Side-chain swaps in a nanobody against a Strongyloidea C2 domain-containing protein

Target sequence: MSHTIEISIAISDLAGVEHLARVNCVLWQNDTESEKNWRHLGTTNAAVVINRSVDFEDKISFKYVFEKAQLIKIDICRLHDGETASGSDDVVGSCIFKVDELIGSFGLQLRRSLL

Starting nanobody: QVQLVESGGGLVQAGGSLRLSCAASGNITGIKVYGWYRQTPGSQRELVATIAFFRFLPAGNTNYVDSVKGRFTISGDNAKNTVYLQMSSLKPEDTAVYYCNLSLYKGSTPDANNYWGQGTQVTVSS

Co-folded model of the target and the binder:
């Protein structure tokens, strides 16, 4: 049995980028518990950093499976002039969380520090 | 087609307080950055304070210029598209016309639609 989950992403206190910088998020999933098996899950459109904060209008969907451990990695990527999406060379922050932690969280809201 | 209406200016003695209001109306979408600016004759407008409203972050992300930190507080009611500037411990140097600005950021570009109010005079006497 699986369910479709839709998430929204926001960031505060983002370091390493200037005011009005453009960033996006690249999301990866790992549902095998192998540290090497990250598969692309989705990529947000770019958004503008204002007062060291940003949120993304895009929602990212994925399947939640009760019986499987699922990890999500979110890379925050700085976009240079003319770019609409970044591969990974300008990662300014990253986090990993377990989907079970989000589903079990109060108000379905999970907060993580960037590495 | 956005309009900003400022109110709350006036004459006050040094050390006193005033509260400015700015109400926005019209088609307001996107990330909303309200700003208070001030201007004296012969000078450019200078930023005083900003408050930014995001879709998924806690209420109002604020920023202040150093000369007003600890004395001025910007706040807002995002549901009513209204922001306030509480000015305390006023000094004669704060005398200026105060303008409300709204910058709307849509999509992925740093370009913003900017809207200005007509300004409200604040005069601080010694």
């Amino acid at each position: 049995m699986s369910h479709t989950i839709e998430i929204s992403i926001a960031i505060s206190d983002l370091a390493g980028v200037e005011h009005l910088a453009r960033v996006n998020c690249v999301l990866w999933q790992n549902d095998t518990e192998s540290e090497k098996n990250w598969r692309h899950l989705g990529t947000t459109n770019a958004a503008v950093v204002i007062n060291r904060s940003v949120d993304f209008e895009d929602k990212i969907s994925f399947k939640y499976v009760f019986e499987k451990a699922q990890l999500i990695k979110i890379d925050i990527c700085r976009l240079h002039d003319g770019e609409t999406a970044s591969g990974s060379d300008d990662v300014v922050g990253s986090c990993i969380f377990k989907v079970d932690e989000l589903i079990g969280s109060f108000g379905l809201q999970l907060r993580r520090s960037l590495l | 087609q956005v309009q900003l209406v400022e109110s709350g200016g006036g004459l006050v003695q040094a050390g006193g307080s005033l509260r400015l209001s700015c109400a926005a109306s019209g088609n307001i979408t996107g990330i909303k950055v309200y700003g208070w600016y001030r201007q004296t004759p012969g000078s450019q407008r200078e930023l005083v304070a900003t408050i930014a409203f995001f879709r998924f972050l806690p209420a109002g992300n604020t920023n202040y210029v150093d000369s007003v930190k600890g004395r001025f507080t910007i706040s807002g009611d995002n549901a009513k598209n209204t922001v306030y500037l509480q000015m305390s411990s006023l000094k004669p140097e704060d005398t200026a016309v105060y303008y409300c600005n709204l910058s709307l950021y849509k999509g992925s570009t740093p370009d913003a639609n900017n809207y200005w109010g007509q300004g409200t005079q604040v005069t601080v006497s010694s």

The site lay mainly along the target's strands from Ala46 to Glu57, where a nonpolar stretch around Val48 and Ile50 led to the acidic Asp55 and Glu57. The nanobody's CDR1 touched Ile50, its CDR2 reached from there to the acids and to Ser8 and Ala10, and its CDR3 met Leu20, Arg22, Ala46 and Ile50. Numbering is sequential along each chain, not by an antibody scheme, and swapped residues always belong to the nanobody. All structures and binding outcomes here are computer predictions, not measurements.

Round 1 changed valine 33 to alanine in CDR1 and glycine 107 to serine in CDR3. The valine had rested against the target's Ile50, while the glycine grazed Ala46 and Ala47. Predicted binding was weaker. No reliable pose emerged, though the shorter alanine may have covered Ile50 less well.

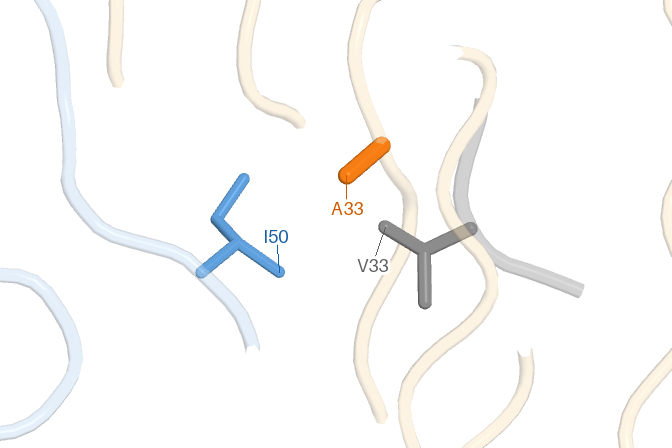
Valine 33 to alanine beside the target's Ile50, with the old side chain gray, the new one orange and the target blue. In every panel, a dashed line is a polar contact in that particular model; a bond that most other predictions lack is treated as absent in the text.

Round 2 made three CDR3 swaps: threonine 109 to serine, proline 110 to serine and asparagine 113 to lysine. Thr109 had brushed the target's Val48, Pro110 lightly met Leu20, Arg22 and Val48, and Asn113 had no lasting partner. The variant was predicted to bind more weakly. Its placement was uncertain, but two small polar side chains may have suited Val48 poorly.

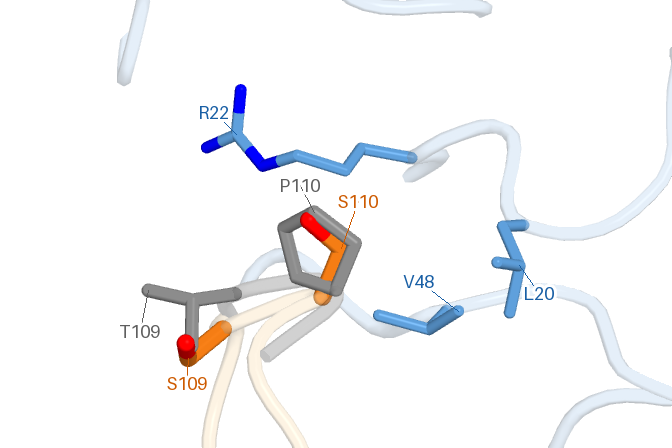
Proline 110 to serine and threonine 109 to serine, with the target's Leu20, Arg22 and Val48.

Round 3 combined phenylalanine 56 to tyrosine, serine 108 to arginine and proline 110 to leucine. In CDR2, Phe56 had lain against the target's Ser8 and Asp55. Ser108 had touched Ala46 and hydrogen-bonded through its backbone to Arg22, and Pro110 made only glancing contacts. Predicted binding was stronger, and this became the best design so far.

Tyr56 kept the old contacts. Arg108 traded its partners for the target's Asn45, Glu57 and a salt bridge to Asp58, while Leu110 settled against Arg22, Ala46, Ala47 and Val48. The nanobody's Thr50 gained a hydrogen bond to the target's Asn51, and its Tyr105 left Leu20. Charge pairing and fuller nonpolar packing probably helped, although no swap was tested alone.

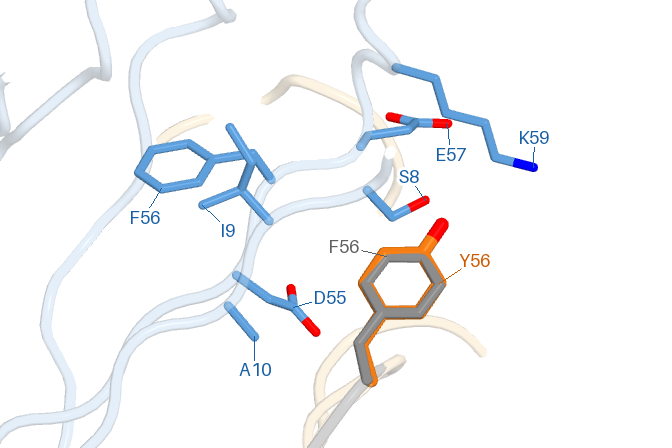
Phenylalanine 56 to tyrosine, with target residues including Ser8, Ala10 and Asp55.

Round 4 tried arginine 55 to proline, lysine 106 to serine and leucine 110 to proline. Arg55 had held the target's Asp55 by a salt bridge and a backbone hydrogen bond, Leu110 covered the patch around Val48, and Lys106 had no steady contact. Predicted binding was far weaker, with no dependable pose. Proline has neither a charge nor a backbone NH, so it probably could not replace the arginine, and the leucine's packing may also have been missed.

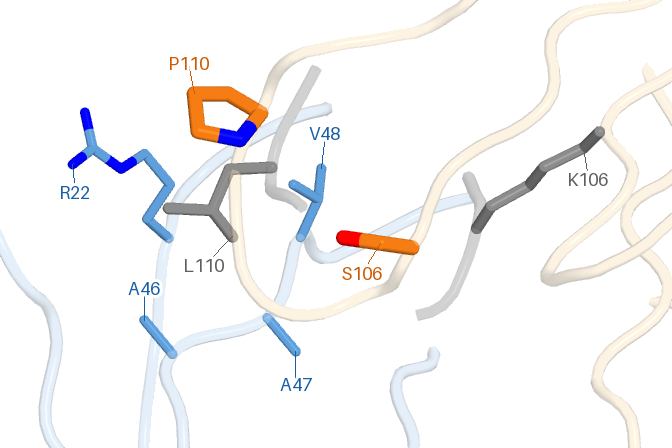
Leucine 110 to proline and lysine 106 to serine, overlaid on the earlier pose with the target's Arg22, Ala46, Ala47 and Val48.

In round 5 the swaps were isoleucine 51 to tyrosine, tyrosine 56 to arginine and tyrosine 105 to phenylalanine. Ile51 had skimmed the target's Asn51, Tyr56 met Ser8 and Asp55, and Tyr105 covered Val48 and Ile50. Together they were predicted to impair binding severely. Arg56 formed a salt bridge with the target's Asp55, but the nanobody's Arg55 lost its own, suggesting that the two competed. Phe105 no longer reached Ile50, and Tyr51 found no stable partner.

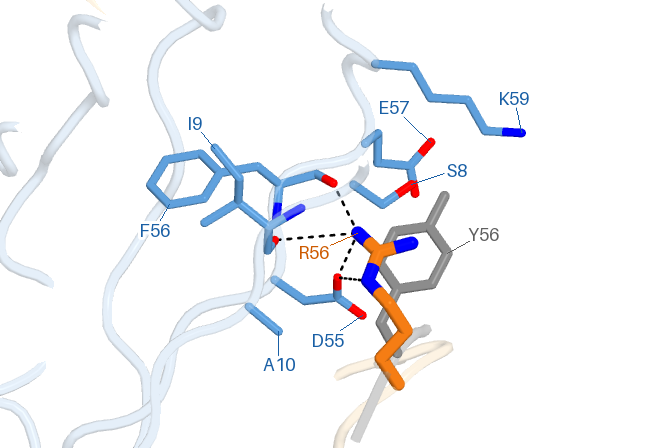
Tyrosine 56 to arginine, with target residues including Ser8, Asp55 and Phe56.

Round 6 changed phenylalanine 54 to tyrosine and tyrosine 105 to asparagine. Both rings had touched the target's Ile50, with Phe54 also spanning Ser53 to Asp55 and Tyr105 reaching Val48. The design was predicted to bind more weakly. Both new residues hydrogen-bonded to the target's backbone, but the pose shifted, neither packed against Ile50, and Arg55 lost its salt bridge. The added polar bonds apparently did not repay those losses.

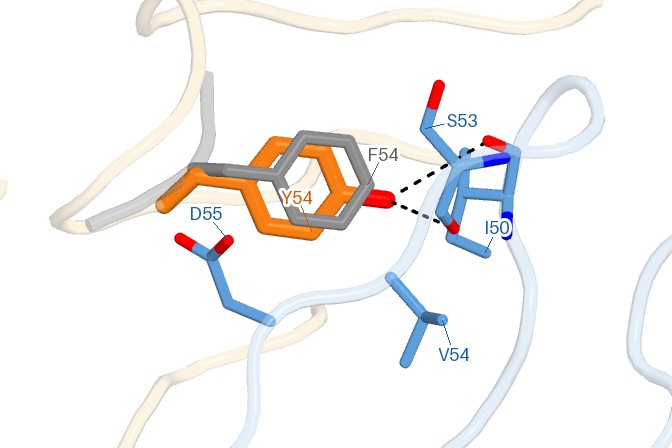
Phenylalanine 54 to tyrosine, with the target's Ile50, Ser53, Val54 and Asp55.

Round 7 paired isoleucine 31 to asparagine with isoleucine 51 to glutamate. Ile31 had only grazed the target's Ile50 and Asp55, as Ile51 had Asn51. Predicted binding was much weaker. Asn31 gained a hydrogen bond to Asp55 and Glu51 stayed marginal, while Arg108 lost its salt bridge and Leu110 lost Arg22 and Ala46. The isoleucines may have mattered more for supporting the loops than for touching the target.

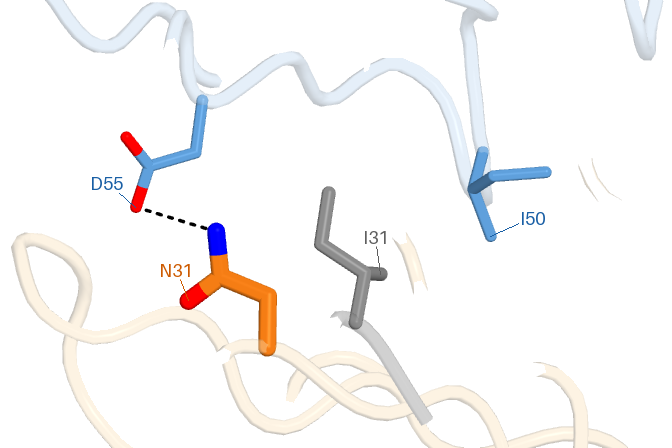
Isoleucine 31 to asparagine, with the target's Ile50 and Asp55.

Round 8 tested leucine 57 to threonine and leucine 110 to phenylalanine. The first leucine had rested on the target's Ala10, the second on Arg22 and Ala46 to Val48. The pair was predicted to impair binding greatly. Without a trustworthy pose the cause was unclear, though threonine offers Ala10 less nonpolar surface.

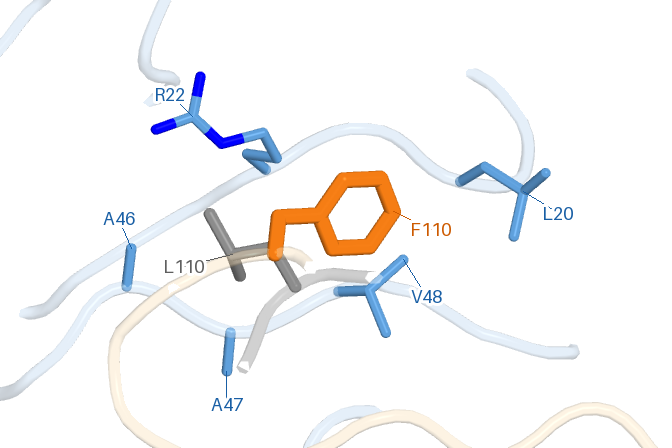
Leucine 110 to phenylalanine, with the target's Leu20, Arg22, Ala46, Ala47 and Val48.

Round 9 brought together threonine 50 to lysine, isoleucine 51 to tyrosine and leucine 110 to phenylalanine. Thr50 had hydrogen-bonded to the target's Asn51, which Ile51 brushed, and Leu110 occupied the Val48 patch. Predicted binding was far weaker. Neither Lys50 nor Tyr51 held a contact, Phe110 missed Ala47, and the framework's Asn61 rearranged on the target's Asn51 and released Ser53. Larger side chains may have disrupted this small polar network.

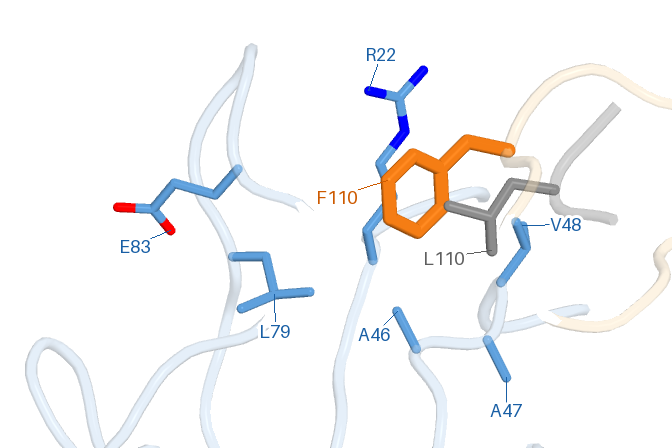
Leucine 110 to phenylalanine, with target residues including Arg22, Ala46 and Val48.

Round 10 changed alanine 52 to leucine and arginine 55 to asparagine. The alanine had lightly touched the target's Ile50 and Asn51, and the arginine engaged Asp55 and Glu57. The variant was predicted to bind much more weakly and could not be placed with confidence. Lost charge pairing was a plausible cause, as was crowding by the leucine.

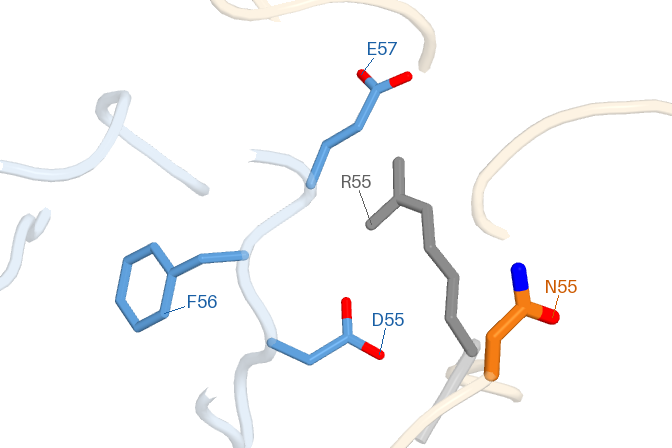
Arginine 55 to asparagine, overlaid on the earlier pose with the target's Asp55, Phe56 and Glu57.

Round 11 tried threonine 50 to serine and aspartate 111 to glutamate. Thr50 had supplied a hydrogen bond to the target's Asn51, while Asp111 had no regular partner. These swaps were predicted to improve binding and were carried forward. Ser50 kept the bond, so a small hydroxyl side chain seemed sufficient, and Glu111 remained unengaged. The contacts did not explain the gain.

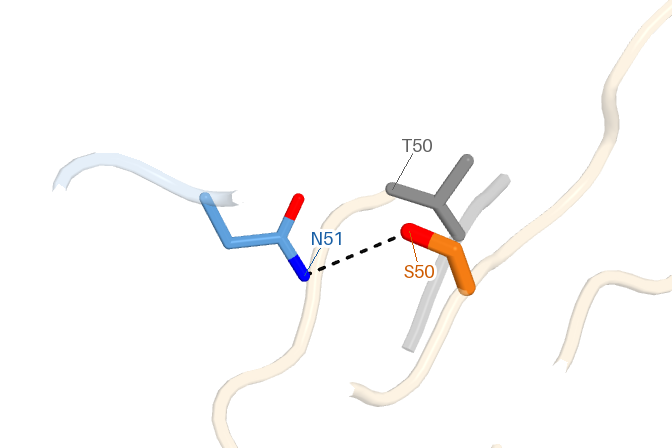
Threonine 50 to serine beside the target's Asn51.

In round 12 the swaps were arginine 108 to asparagine and leucine 110 to tyrosine. Arg108 had touched the target's Asn45 and Glu57 and paired with Asp58, while Leu110 covered the Val48 patch. Predicted binding was far weaker, and no convincing pose was found. Asparagine could not form the salt bridge, and tyrosine may have fitted the patch poorly.

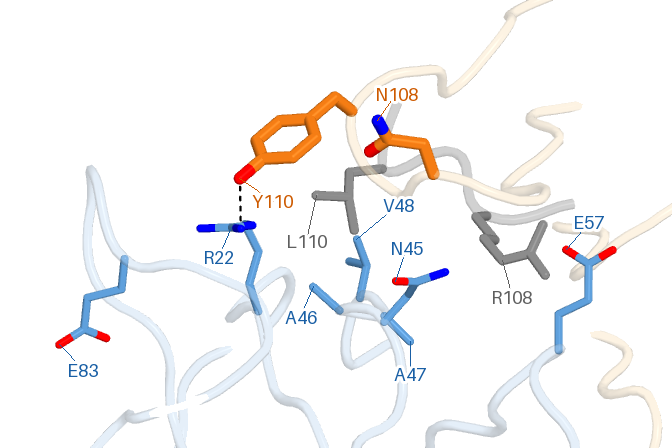
Leucine 110 to tyrosine and arginine 108 to asparagine, with target residues including Arg22, Asn45, Val48 and Glu57.

Round 13 changed serine 103 to alanine and threonine 109 to glutamine, at CDR3 positions then without steady target contacts. The variant was predicted to bind more tightly and became the best design so far. Neither new residue engaged the target, so any benefit was presumably indirect, perhaps through loop shape.

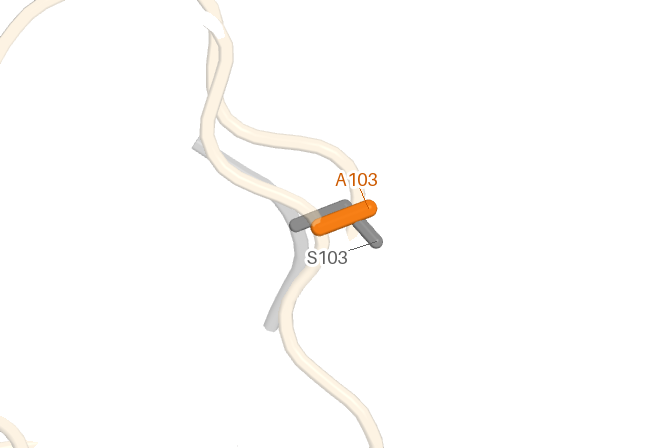
Serine 103 to alanine, with no target residue near enough to be drawn.

Round 14 combined tyrosine 105 to leucine with leucine 110 to phenylalanine. Tyr105 had spanned the target's Val48 and Ile50, beside the patch held by Leu110. Predicted binding was much weaker. Leu105 retained only Ile50, Phe110 kept all the leucine's partners, and both Arg55 and Arg108 lost interactions with the target's Glu57. Altered packing may have disturbed the neighboring charged contacts.

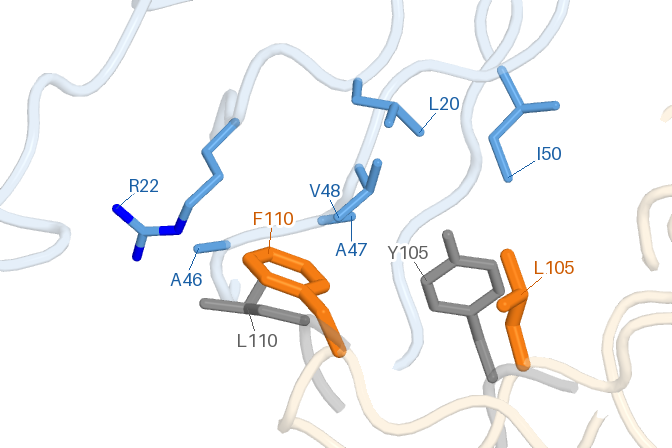
Leucine 110 to phenylalanine and tyrosine 105 to leucine, with target residues including Arg22, Val48 and Ile50.

Round 15 tested isoleucine 51 to glutamine and glycine 107 to arginine. Ile51 had no persistent contact, and Gly107 skimmed the target's Glu57. The design was predicted to bind far more weakly. Arg107 did form a salt bridge with Glu57, where Arg108 exchanged packing for a backbone hydrogen bond, and Gln51 stayed unengaged. The contacts gave no clear reason, but losing glycine's flexibility or isoleucine's structural support may have outweighed the new bridge.

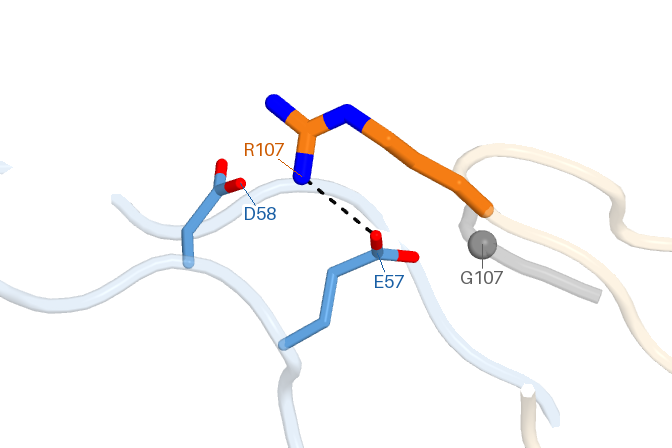
Glycine 107 to arginine, with the target's Glu57 and Asp58.

The best design overall came from round 13 and carried the swaps of rounds 3, 11 and 13. Its predicted binding was far stronger than the starting nanobody's, with moderate confidence in the modelled interface.

Final nanobody: QVQLVESGGGLVQAGGSLRLSCAASGNITGIKVYGWYRQTPGSQRELVASIAFFRYLPAGNTNYVDSVKGRFTISGDNAKNTVYLQMSSLKPEDTAVYYCNLALYKGRQLEANNYWGQGTQVTVSS

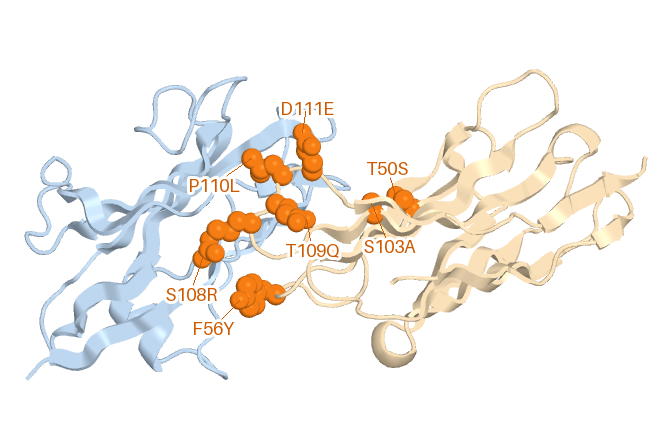
The final complex, with the target pale blue, the nanobody pale orange and side chains that differ from the start as orange spheres.

The predictions favored nonpolar cover for the target's Val48 and Ile50, supplied by the nanobody's Val33, Phe54, Tyr105 and Leu110, with Leu57 on Ala10. They favored arginines at 55 and 108 facing the target's Asp55, Glu57 and Asp58, an aromatic ring at 56 against Ser8 and Asp55, and a small hydroxyl at 50 which, with Asn61, served the target's Asn51 and Ser53.

They disfavored every variant that removed either arginine, replaced Ile51 or Tyr105, or put an aromatic ring at 110, although swaps always came in groups and individual blame remained uncertain. Extra hydrogen bonds and salt bridges were no advantage in the models when they came at the expense of existing packing and charge pairs.